Designing a minibinder against an Algihabitans PAS domain-containing protein

The site posed a problem of mixed chemistry: its leucines lay among arginines, aspartates and other polar residues, so a binder had to cover hydrophobic surface while accommodating nearby charges. The target was a PAS domain-containing protein from Algihabitans, possibly a single domain of it, and the binder was a helical minibinder of 73 residues.

Target sequence: MSGEVGMHAYEVVDELPEDCVREIARVEEVEDPLLAEVFVYWHNLAAGRPMPLAQEVDPLDLPRRALGYLFLVDVEPGRSGDLRFRVRLAGTHAVEQAGFDPTGRYGEEVPGSEPVAARFTQAVKRGRPYIAEVPLTWSNRNYKRYVALVCPLGGVEVTADENAAAGPAKVVRLLAVLHFR

Starting binder sequence: FFDEVWDDFVEFGREQEQNDDPEELERAVREKLEELKEIVRNSDEPEEDKEEFIDLLDENVWFYLWWYRRIRR

Here is the predicted structure of the unmutated complex.
């Protein structure tokens, strides 16, 4: 979508719907410096594979300034083949900005998370990182906006179950970083 | 200076990868971080920079401990 109309820096951000969502293939497509550091980490960790394994992510190697804004989200099967998303970890600054700690909760337990779950589902299906600039719909502080980078993490480390997961690397976790405005 | 302090924390964290006791790990990490904060406090760096870096250290204590308790343990 090169040349998209109205993509100037002075546009009123607080009036944007949650329609600013785009897949990311290169670090040059990431304008936010904090998110760019995390994308570079993810990309380098993948080392030419479509995505890194979830177990390869190491908190000691992540960009130190990003750690307080990170989310780790597990991708689980739902009741009817749909996906469920469970927050495994929320960084301390992200909790402070959101006004509650969603750690341990499933997305459906958090009112207003439906657009987030839809975007997560797309990321799982595509197996690609994306950036979204959206309002904070899943908190009482819904006057806030954030920019999120969401990166998929694979689960092929389960080698003892080769027959059950014969396809390409399956997304089992999402690494997200949220830069609140 | 601050990069060196951070490298010391990272190196300490690497040493703790073999620590399988969550309570002992938490104690060791908290003790190390207090040591690093004292080093920062006693340095000649600007006070505003010290405060910013100490806040960053505190952020990583919680993230690191929560990572081990929730993801690896």
């Amino acid at each position: 979508m090169s040349g998209e109309v109205g993509m100037h820096a002075y546009e009123v951000v607080d009036e944007l719907p949650e329609d600013c969502v785009r897949e990311i293939a290169r670090v040059e497509e990431v304008e936010d410096p904090l998110l760019a550091e995390v994308f570079v980490y993810w990309h380098n960790l993948a080392a030419g594979r479509p995505m890194p394994l979830a177990q390869e992510v190491d908190p000691l190697d992540l960009p130190r300034r990003a750690l307080g804004y990170l989310f780790l989200v597990d991708v689980e099967p739902g009741r009817s083949g749909d996906l469920r998303f469970r927050v495994r970890l929320a960084g301390t600054h992200a909790v402070e900005q959101a006004g509650f700690d969603p750690t341990g909760r499933y997305g459906e337990e958090v009112p207003g998370s439906e657009p987030v779950a839809a975007r997560f589902t797309q990321a799982v299906k595509r197996g690609r990182p994306y950036i979204a600039e959206v309002p904070l719909t899943w908190s009482n502080r819904n006057y806030k906006r954030y920019v999120a980078l969401v990166c998929p993490l694979g689960g092929v480390e389960v080698t003892a179950d080769e027959n059950a997961a014969a396809g390409p690397a399956k997304v089992v976790r999402l690494l997200a970083v949220l830069h609140f405005r | 200076f601050f990069d060196e302090v951070w490298d010391d924390f990272v190196e300490f964290g690497r040493e703790q990868e073999q620590n399988d006791d969550p309570e002992e790990l938490e104690r060791a990490v908290r003790e190390k971080l207090e040591e690093l904060k004292e080093i920062v406090r006693n340095s000649d760096e600007p006070e505003e920079d010290k405060e910013e870096f100490i806040d960053l250290l505190d952020e990583n204590v919680w993230f690191y401990l929560w990572w081990y308790r929730r993801i690896r343990r």

All structures and binding effects were computed and would need confirming by experiment. Each design was made from the baseline, the best design up to that point, and compared with it. Substitutions were always in the binder, and target residues are identified as such.

1. Glu59→Asp and Trp66→Asn changed helix 3, where Glu59 had hydrogen-bonded to target His93 and Trp66 had rested against target Leu89. The variant was predicted to bind better and became the baseline. Asp59 hydrogen-bonded to target Thr92 and His93 and touched Gly68, while Asn66 only grazed target Leu89. Binder Asp55 also gained a hydrogen bond to target His93. The shorter acid may have suited this polar patch, although neither substitution was tested alone.

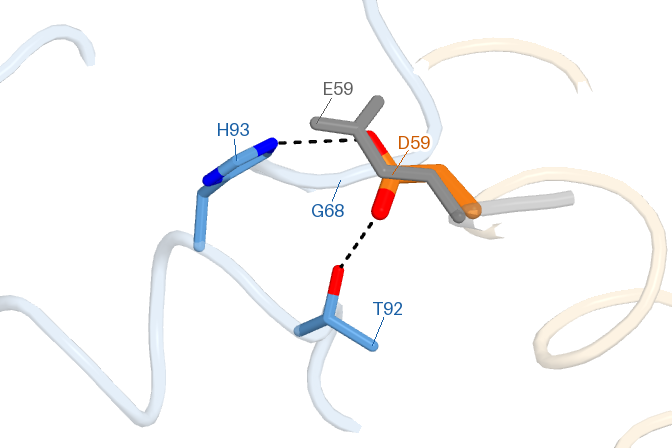
Glu59→Asp, with the old side chain in gray, the new one in orange, and target Gly68, Thr92 and His93 in blue. Dashes in these pictures mark polar contacts in a single prediction; the text follows the consensus of the predictions, so the two can differ.

2. Tyr64→Phe came with Arg70→Trp. Tyr64 had touched target Pro59 and Leu60, and Arg70 had met target Leu89 and Thr103, with a backbone hydrogen bond to Arg88. Predicted binding worsened greatly, and the baseline stood. The binder could not be placed reliably on the target, so no new contacts were available to explain the loss.

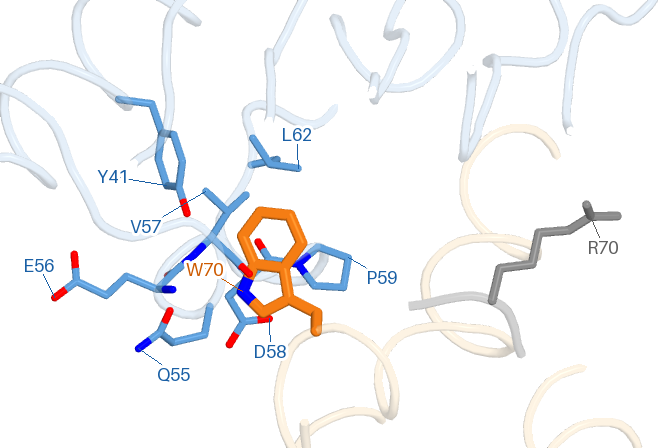
Arg70→Trp, overlaid on the earlier design's pose, with target residues including Val57, Asp58 and Pro59.

3. Asp3→Val replaced an acid salt-bridged to target Arg64, and Ile71→Trp enlarged a side chain lying against target Leu72, Arg88, Leu89 and Arg173. With both, the complex was expected to be far less stable, and neither was kept. Val3 made no steady contact, while Trp71 still touched target Leu72 and Arg88 and hydrogen-bonded to the latter's backbone. The lost salt bridge, disturbed packing around the bulky indole, or both could have been responsible.

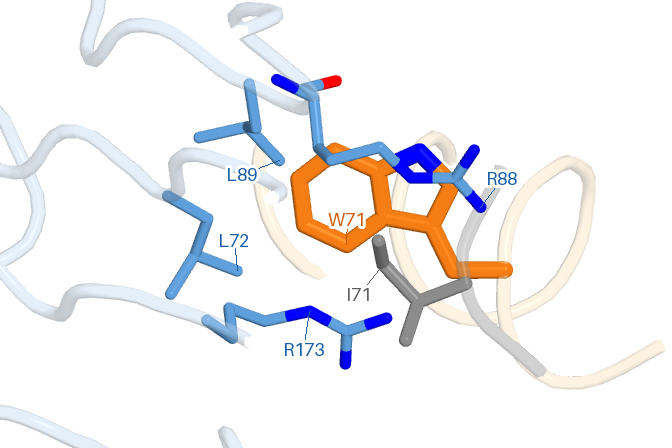
Ile71→Trp with target Leu72, Arg88, Leu89 and Arg173.

4. Glu17→Leu was paired with Tyr64→Phe. Glu17, in helix 1, had sat near the like charge of target Asp58, and Tyr64 against target Pro59 and Leu60. This variant was a keeper, predicted to bind better. Phe64 retained contact with target Leu60, which Leu17 just brushed. Relief of charge repulsion was a plausible reason, though it was not isolated. The acceptance of Phe64 here also pointed to Trp70 as the likelier problem in design 2.

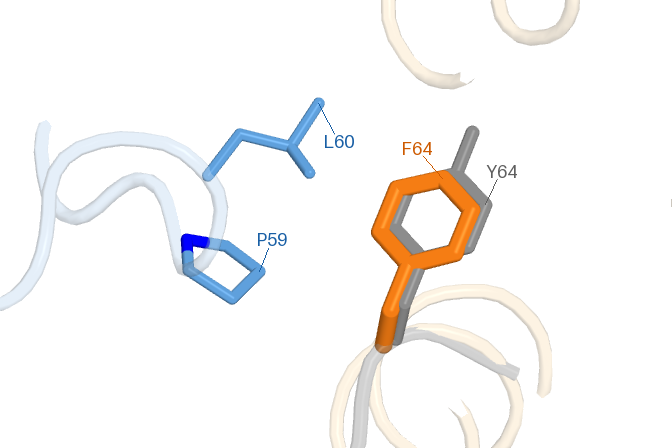
Tyr64→Phe with target Pro59 and Leu60.

5. Leu56→Ile altered a helix 3 residue that lay against target Arg64 and Arg65. Computed binding improved, and the substitution was carried forward. Ile56 touched the same arginines, so the contacts did not explain the gain. Its branch, closer to the backbone, perhaps fitted their aliphatic stems more snugly.

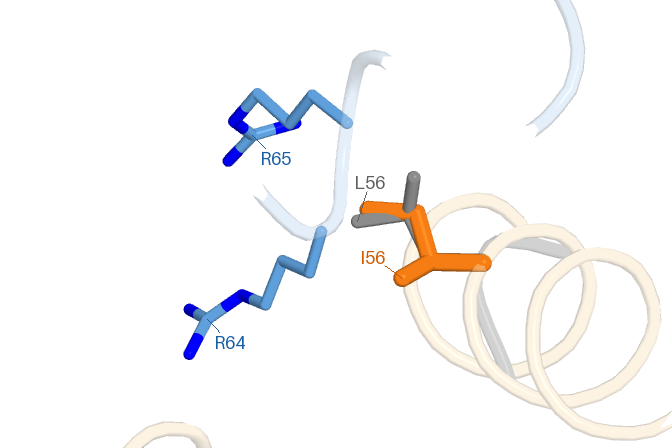
Leu56→Ile beside target Arg64 and Arg65.

6. Phe63→Ala came with Asn66→Tyr. Phe63 had nestled among target Pro59, Leu67, Leu70, Leu72 and Leu89, the last of which Asn66 had grazed. The modelled complex became less stable, and the pair was dropped. Ala63 reached only target Leu67, while Tyr66 met target Leu89 and hydrogen-bonded to the backbone of Arg88. These additions probably could not make up for removing a ring from the hydrophobic cluster.

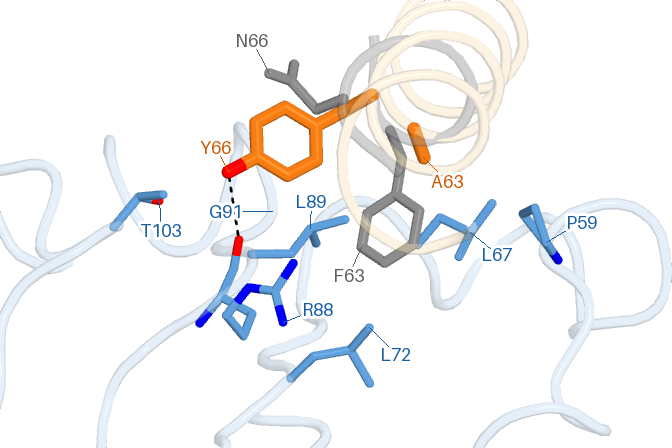
Phe63→Ala and Asn66→Tyr with target residues including Leu67, Arg88 and Leu89.

7. Phe53→Tyr and Asn60→Glu both lay in helix 3. Phe53 had skimmed target Arg64, whereas Asn60 had hydrogen-bonded to that arginine's backbone and touched both it and target Leu67. The variant was dropped, with weaker predicted binding. Tyr53 had no lasting contact, and Glu60 kept only target Leu67. A carboxylate cannot donate a hydrogen bond as an amide does, which may explain the loss, although Tyr53 could have contributed.

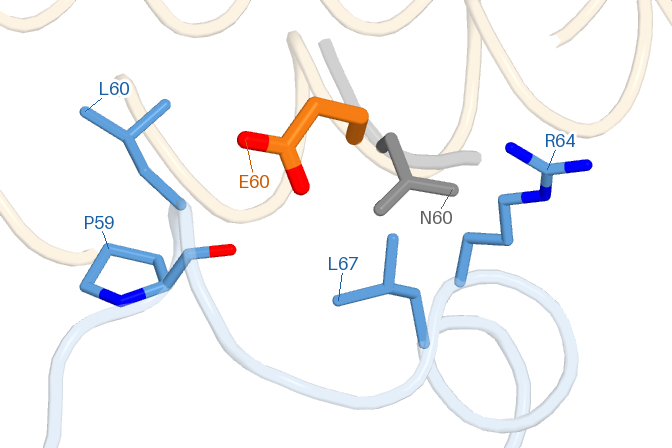
Asn60→Glu with target Pro59, Leu60, Arg64 and Leu67.

8. Trp6→Tyr and Phe9→Tyr exchanged helix 1 rings that had leaned on target Arg64 and Leu60, respectively. Predicted binding improved, and both entered the baseline. Each tyrosine kept its predecessor's partner, so the contacts showed neither why the pair helped nor which substitution mattered more.

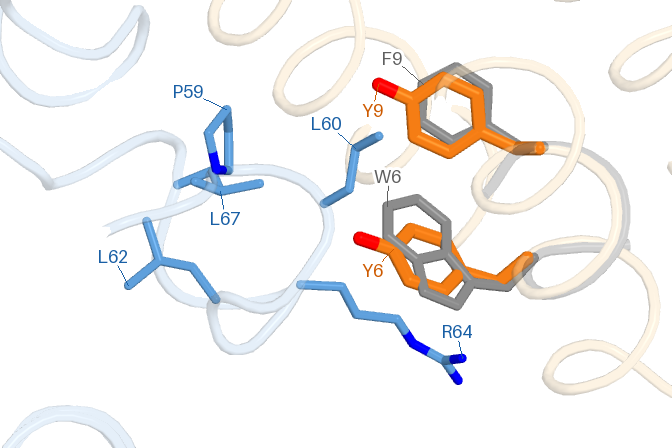
Trp6→Tyr and Phe9→Tyr with target residues including Leu60 and Arg64.

9. Asn60→Gly removed the amide bonded to the backbone of target Arg64, and Phe63→Val shrank the side chain in the target's leucine cluster. With these substitutions the complex was expected to be less stable, and the baseline stayed. Gly60 scarcely reached target Leu67, and Val63 touched only target Leu67 and Leu89. Binder Trp67 picked up hydrophobic contacts, but apparently too little to offset the lost packing and hydrogen bond. Glycine may also have loosened the helix.

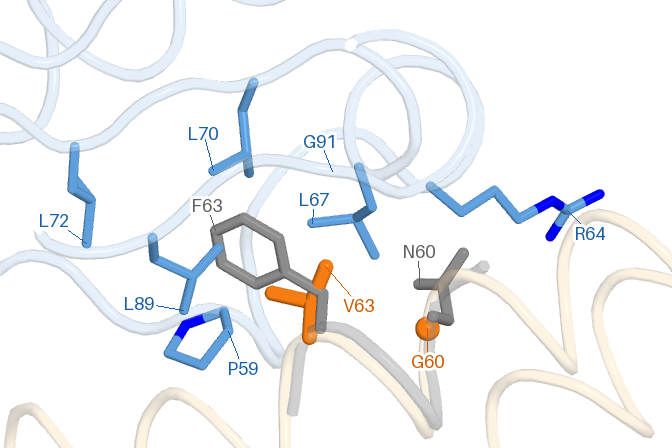
Asn60→Gly and Phe63→Val with target residues including Arg64, Leu67 and Leu89.

10. Phe2→Trp and Val10→Leu enlarged helix 1 residues that had only brushed target Arg64 and Leu60, respectively. The variant brought no predicted gain or loss and was not kept. Leu10 made fuller contact with target Leu60, while Trp2 stayed marginal. Extra packing there may have added little because other binder residues already covered that leucine.

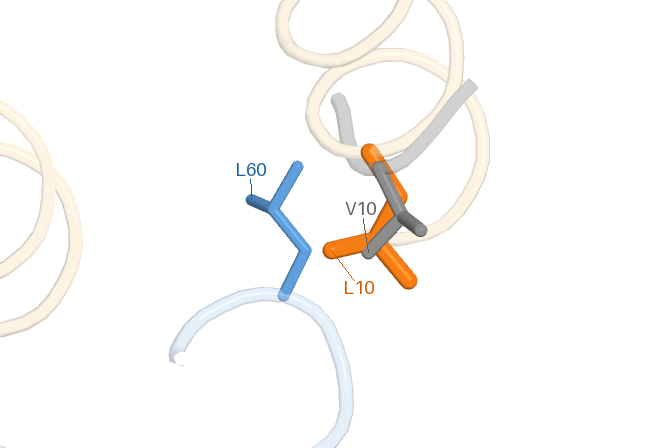
Val10→Leu beside target Leu60.

11. Phe2→Met and Asp3→Ser both faced target Arg64, which Phe2 had grazed and Asp3 had held in a salt bridge. Computed binding held about level, and the baseline was unchanged. Both new residues made only glancing contact with the arginine. The salt bridge therefore seemed dispensable, which shifted suspicion in design 3 toward Trp71 or the valine itself.

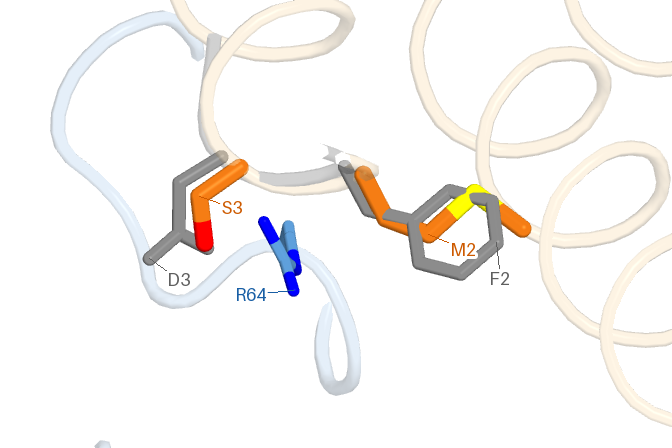
Phe2→Met and Asp3→Ser beside target Arg64.

12. Asp59→Glu was combined with Ile71→Ala. Asp59 had hydrogen-bonded to target Thr92 and His93, and Ile71 had rested on target Arg88. The complex was predicted to be less stable, so neither was adopted. Glu59 bonded to target Thr92 but lost His93, and Ala71 traded its packing for a backbone hydrogen bond to target Arg173. The result fitted a preference for the shorter acid, but losing the isoleucine's bulk could equally have mattered.

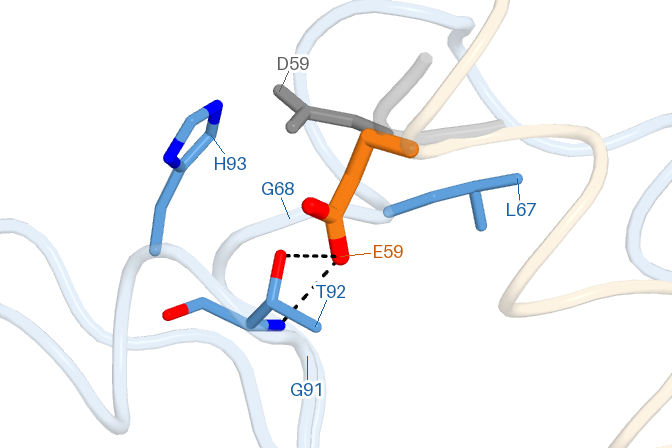
Asp59→Glu with target residues including Gly68, Thr92 and His93.

13. Tyr9→Ile replaced a ring lying on target Leu60, and Ile56→Trp replaced the side chain against target Arg64 and Arg65. The variant was predicted to bind far worse and was dropped. No dependable bound arrangement emerged. Tryptophan may have been too large for the space beside the arginines, but the loss of Tyr9 could not be excluded as a cause.

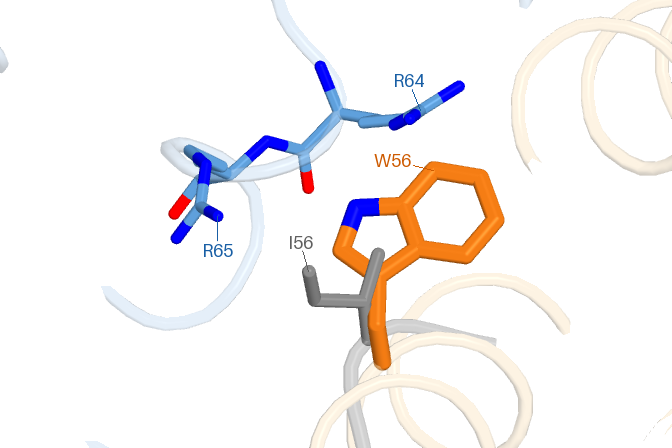
Ile56→Trp, overlaid on the earlier design's pose, with target Arg64 and Arg65.

14. Phe64→Lys changed a helix 3 residue in contact with target Leu60. Predicted binding worsened sharply, and Phe64 stayed. Lys64 lay against target Pro59 and Leu60, while binder Tyr9 lost target Leu60 and binder Phe63 lost target Leu72. Placing a charge against nonpolar surface probably carried a desolvation cost and unsettled the neighboring rings.

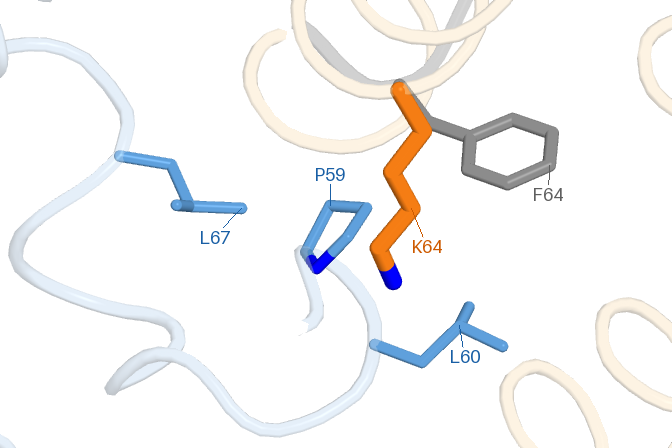
Phe64→Lys with target Pro59, Leu60 and Leu67.

15. Phe2→Asp put an acid where the ring had lightly touched target Arg64. The modelled complex was about as stable as before, and the baseline stood. Asp2 remained at the fringe and formed no salt bridge, suggesting that the position was too peripheral to benefit from a complementary charge.

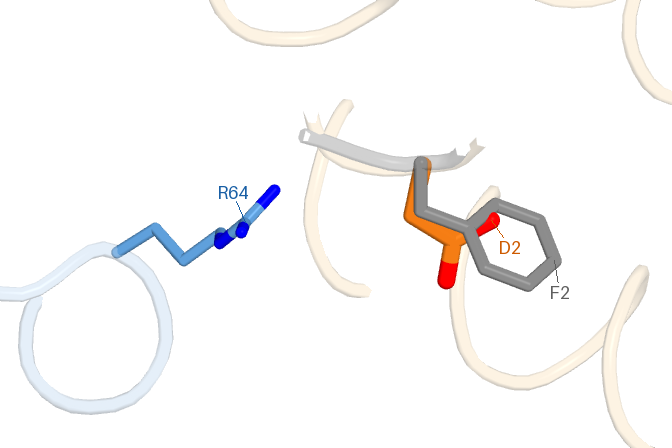
Phe2→Asp beside target Arg64.

16. Asp55→Ser came with Arg70→Lys. Asp55 had hydrogen-bonded to target His93, while Arg70 had touched target Thr103 and made a backbone hydrogen bond to Arg88. The variant showed no real gain or loss in predicted binding and was set aside. Ser55 hardly reached target His93, whereas Lys70 preserved the arginine's contacts and added target Leu89. Lysine seemed an adequate stand-in and the Asp55 bond minor, unless opposing effects cancelled.

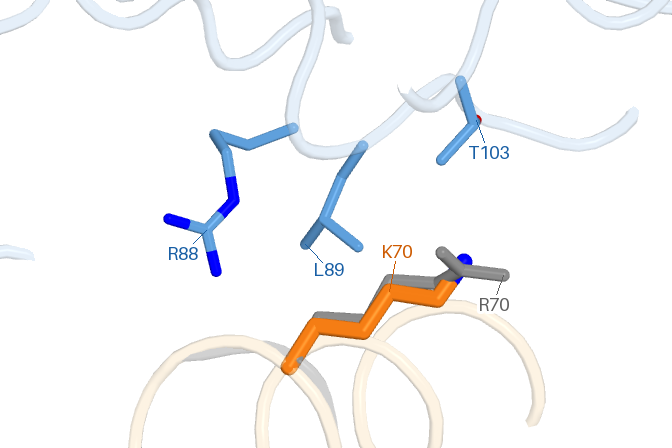
Arg70→Lys with target Arg88, Leu89 and Thr103.

17. Phe2→Leu swapped the ring skimming target Arg64 for an aliphatic side chain. Computed binding held, and the baseline was retained. Leu2 was just as marginal, and binder Trp62 lost contact with target Gly91 at no evident cost. Like the earlier substitutions here, this implied that position 2 contributed little.

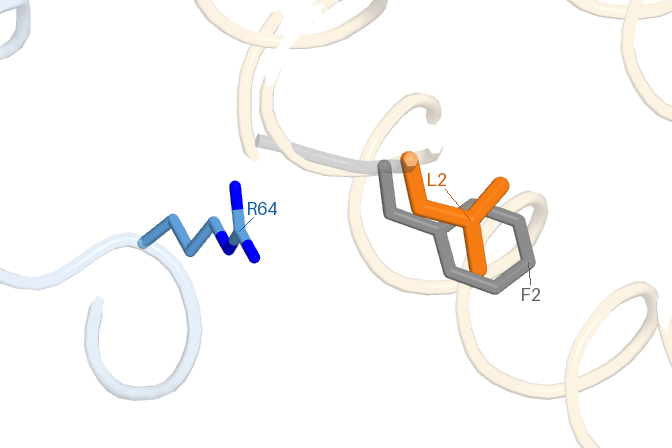
Phe2→Leu beside target Arg64.

18. Asp55→Thr and Asp59→Asn neutralized acids that had both hydrogen-bonded to target His93, with Asp59 also bonding to target Thr92. The complex was expected to be about as stable as before, and the pair was not adopted. Thr55 had no persistent contact, while Asn59 still touched target Gly68 and bonded to Thr92. Side-chain length at position 59 may thus have mattered more than charge or the bonds to the histidine.

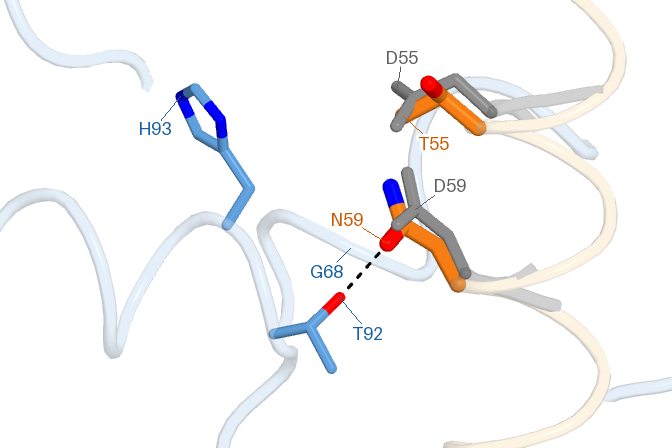
Asp55→Thr and Asp59→Asn with target Gly68, Thr92 and His93.

The best design overall was design 8, which carried Trp6→Tyr, Phe9→Tyr, Glu17→Leu, Leu56→Ile, Glu59→Asp, Tyr64→Phe and Trp66→Asn. It was predicted to bind far better than the starting design, and its interface was modelled with confidence.

Final binder sequence: FFDEVYDDYVEFGREQLQNDDPEELERAVREKLEELKEIVRNSDEPEEDKEEFIDILDDNVWFFLNWYRRIRR

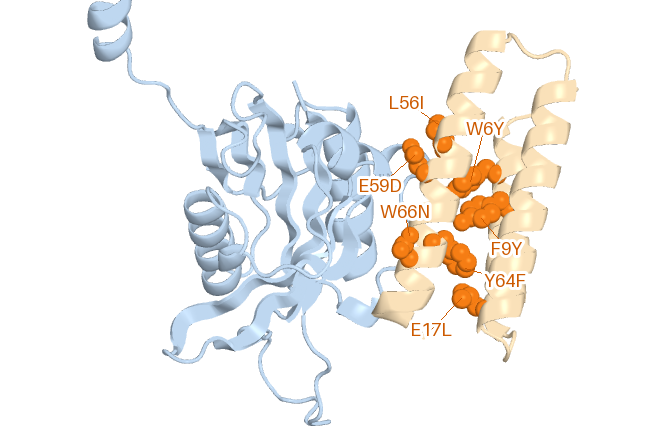
The whole final complex, with the target in pale blue, the binder in pale orange, and side chains that differ from the start as orange spheres.

The predictions favored a hydrophobic center on helix 3, with binder Phe63 in the target's leucine cluster, Phe64 on target Leu60, and isoleucine in preference to leucine at position 56, against target Arg64 and Arg65. Beside it they favored short polar side chains: Asn60 to reach the backbone of target Arg64, and aspartate or asparagine at position 59 to reach target Thr92. On helix 1, the preferred combination was tyrosine at positions 6 and 9 with an uncharged residue at 17, near target Asp58. Position 70 accepted arginine or lysine, and positions 2 and 55 appeared tolerant. The salt bridges from binder Arg14 and Glu52 and the packing of Trp62 and Trp67 remained in the interface but were never tested by substitution.

The clearest thing to avoid was lysine at position 64. With less certainty, because these substitutions came in pairs, the predictions also disfavored small side chains at 63, glycine or glutamate at 60, the longer acid at 59, alanine at 71, and tryptophan at 56, 70 or 71.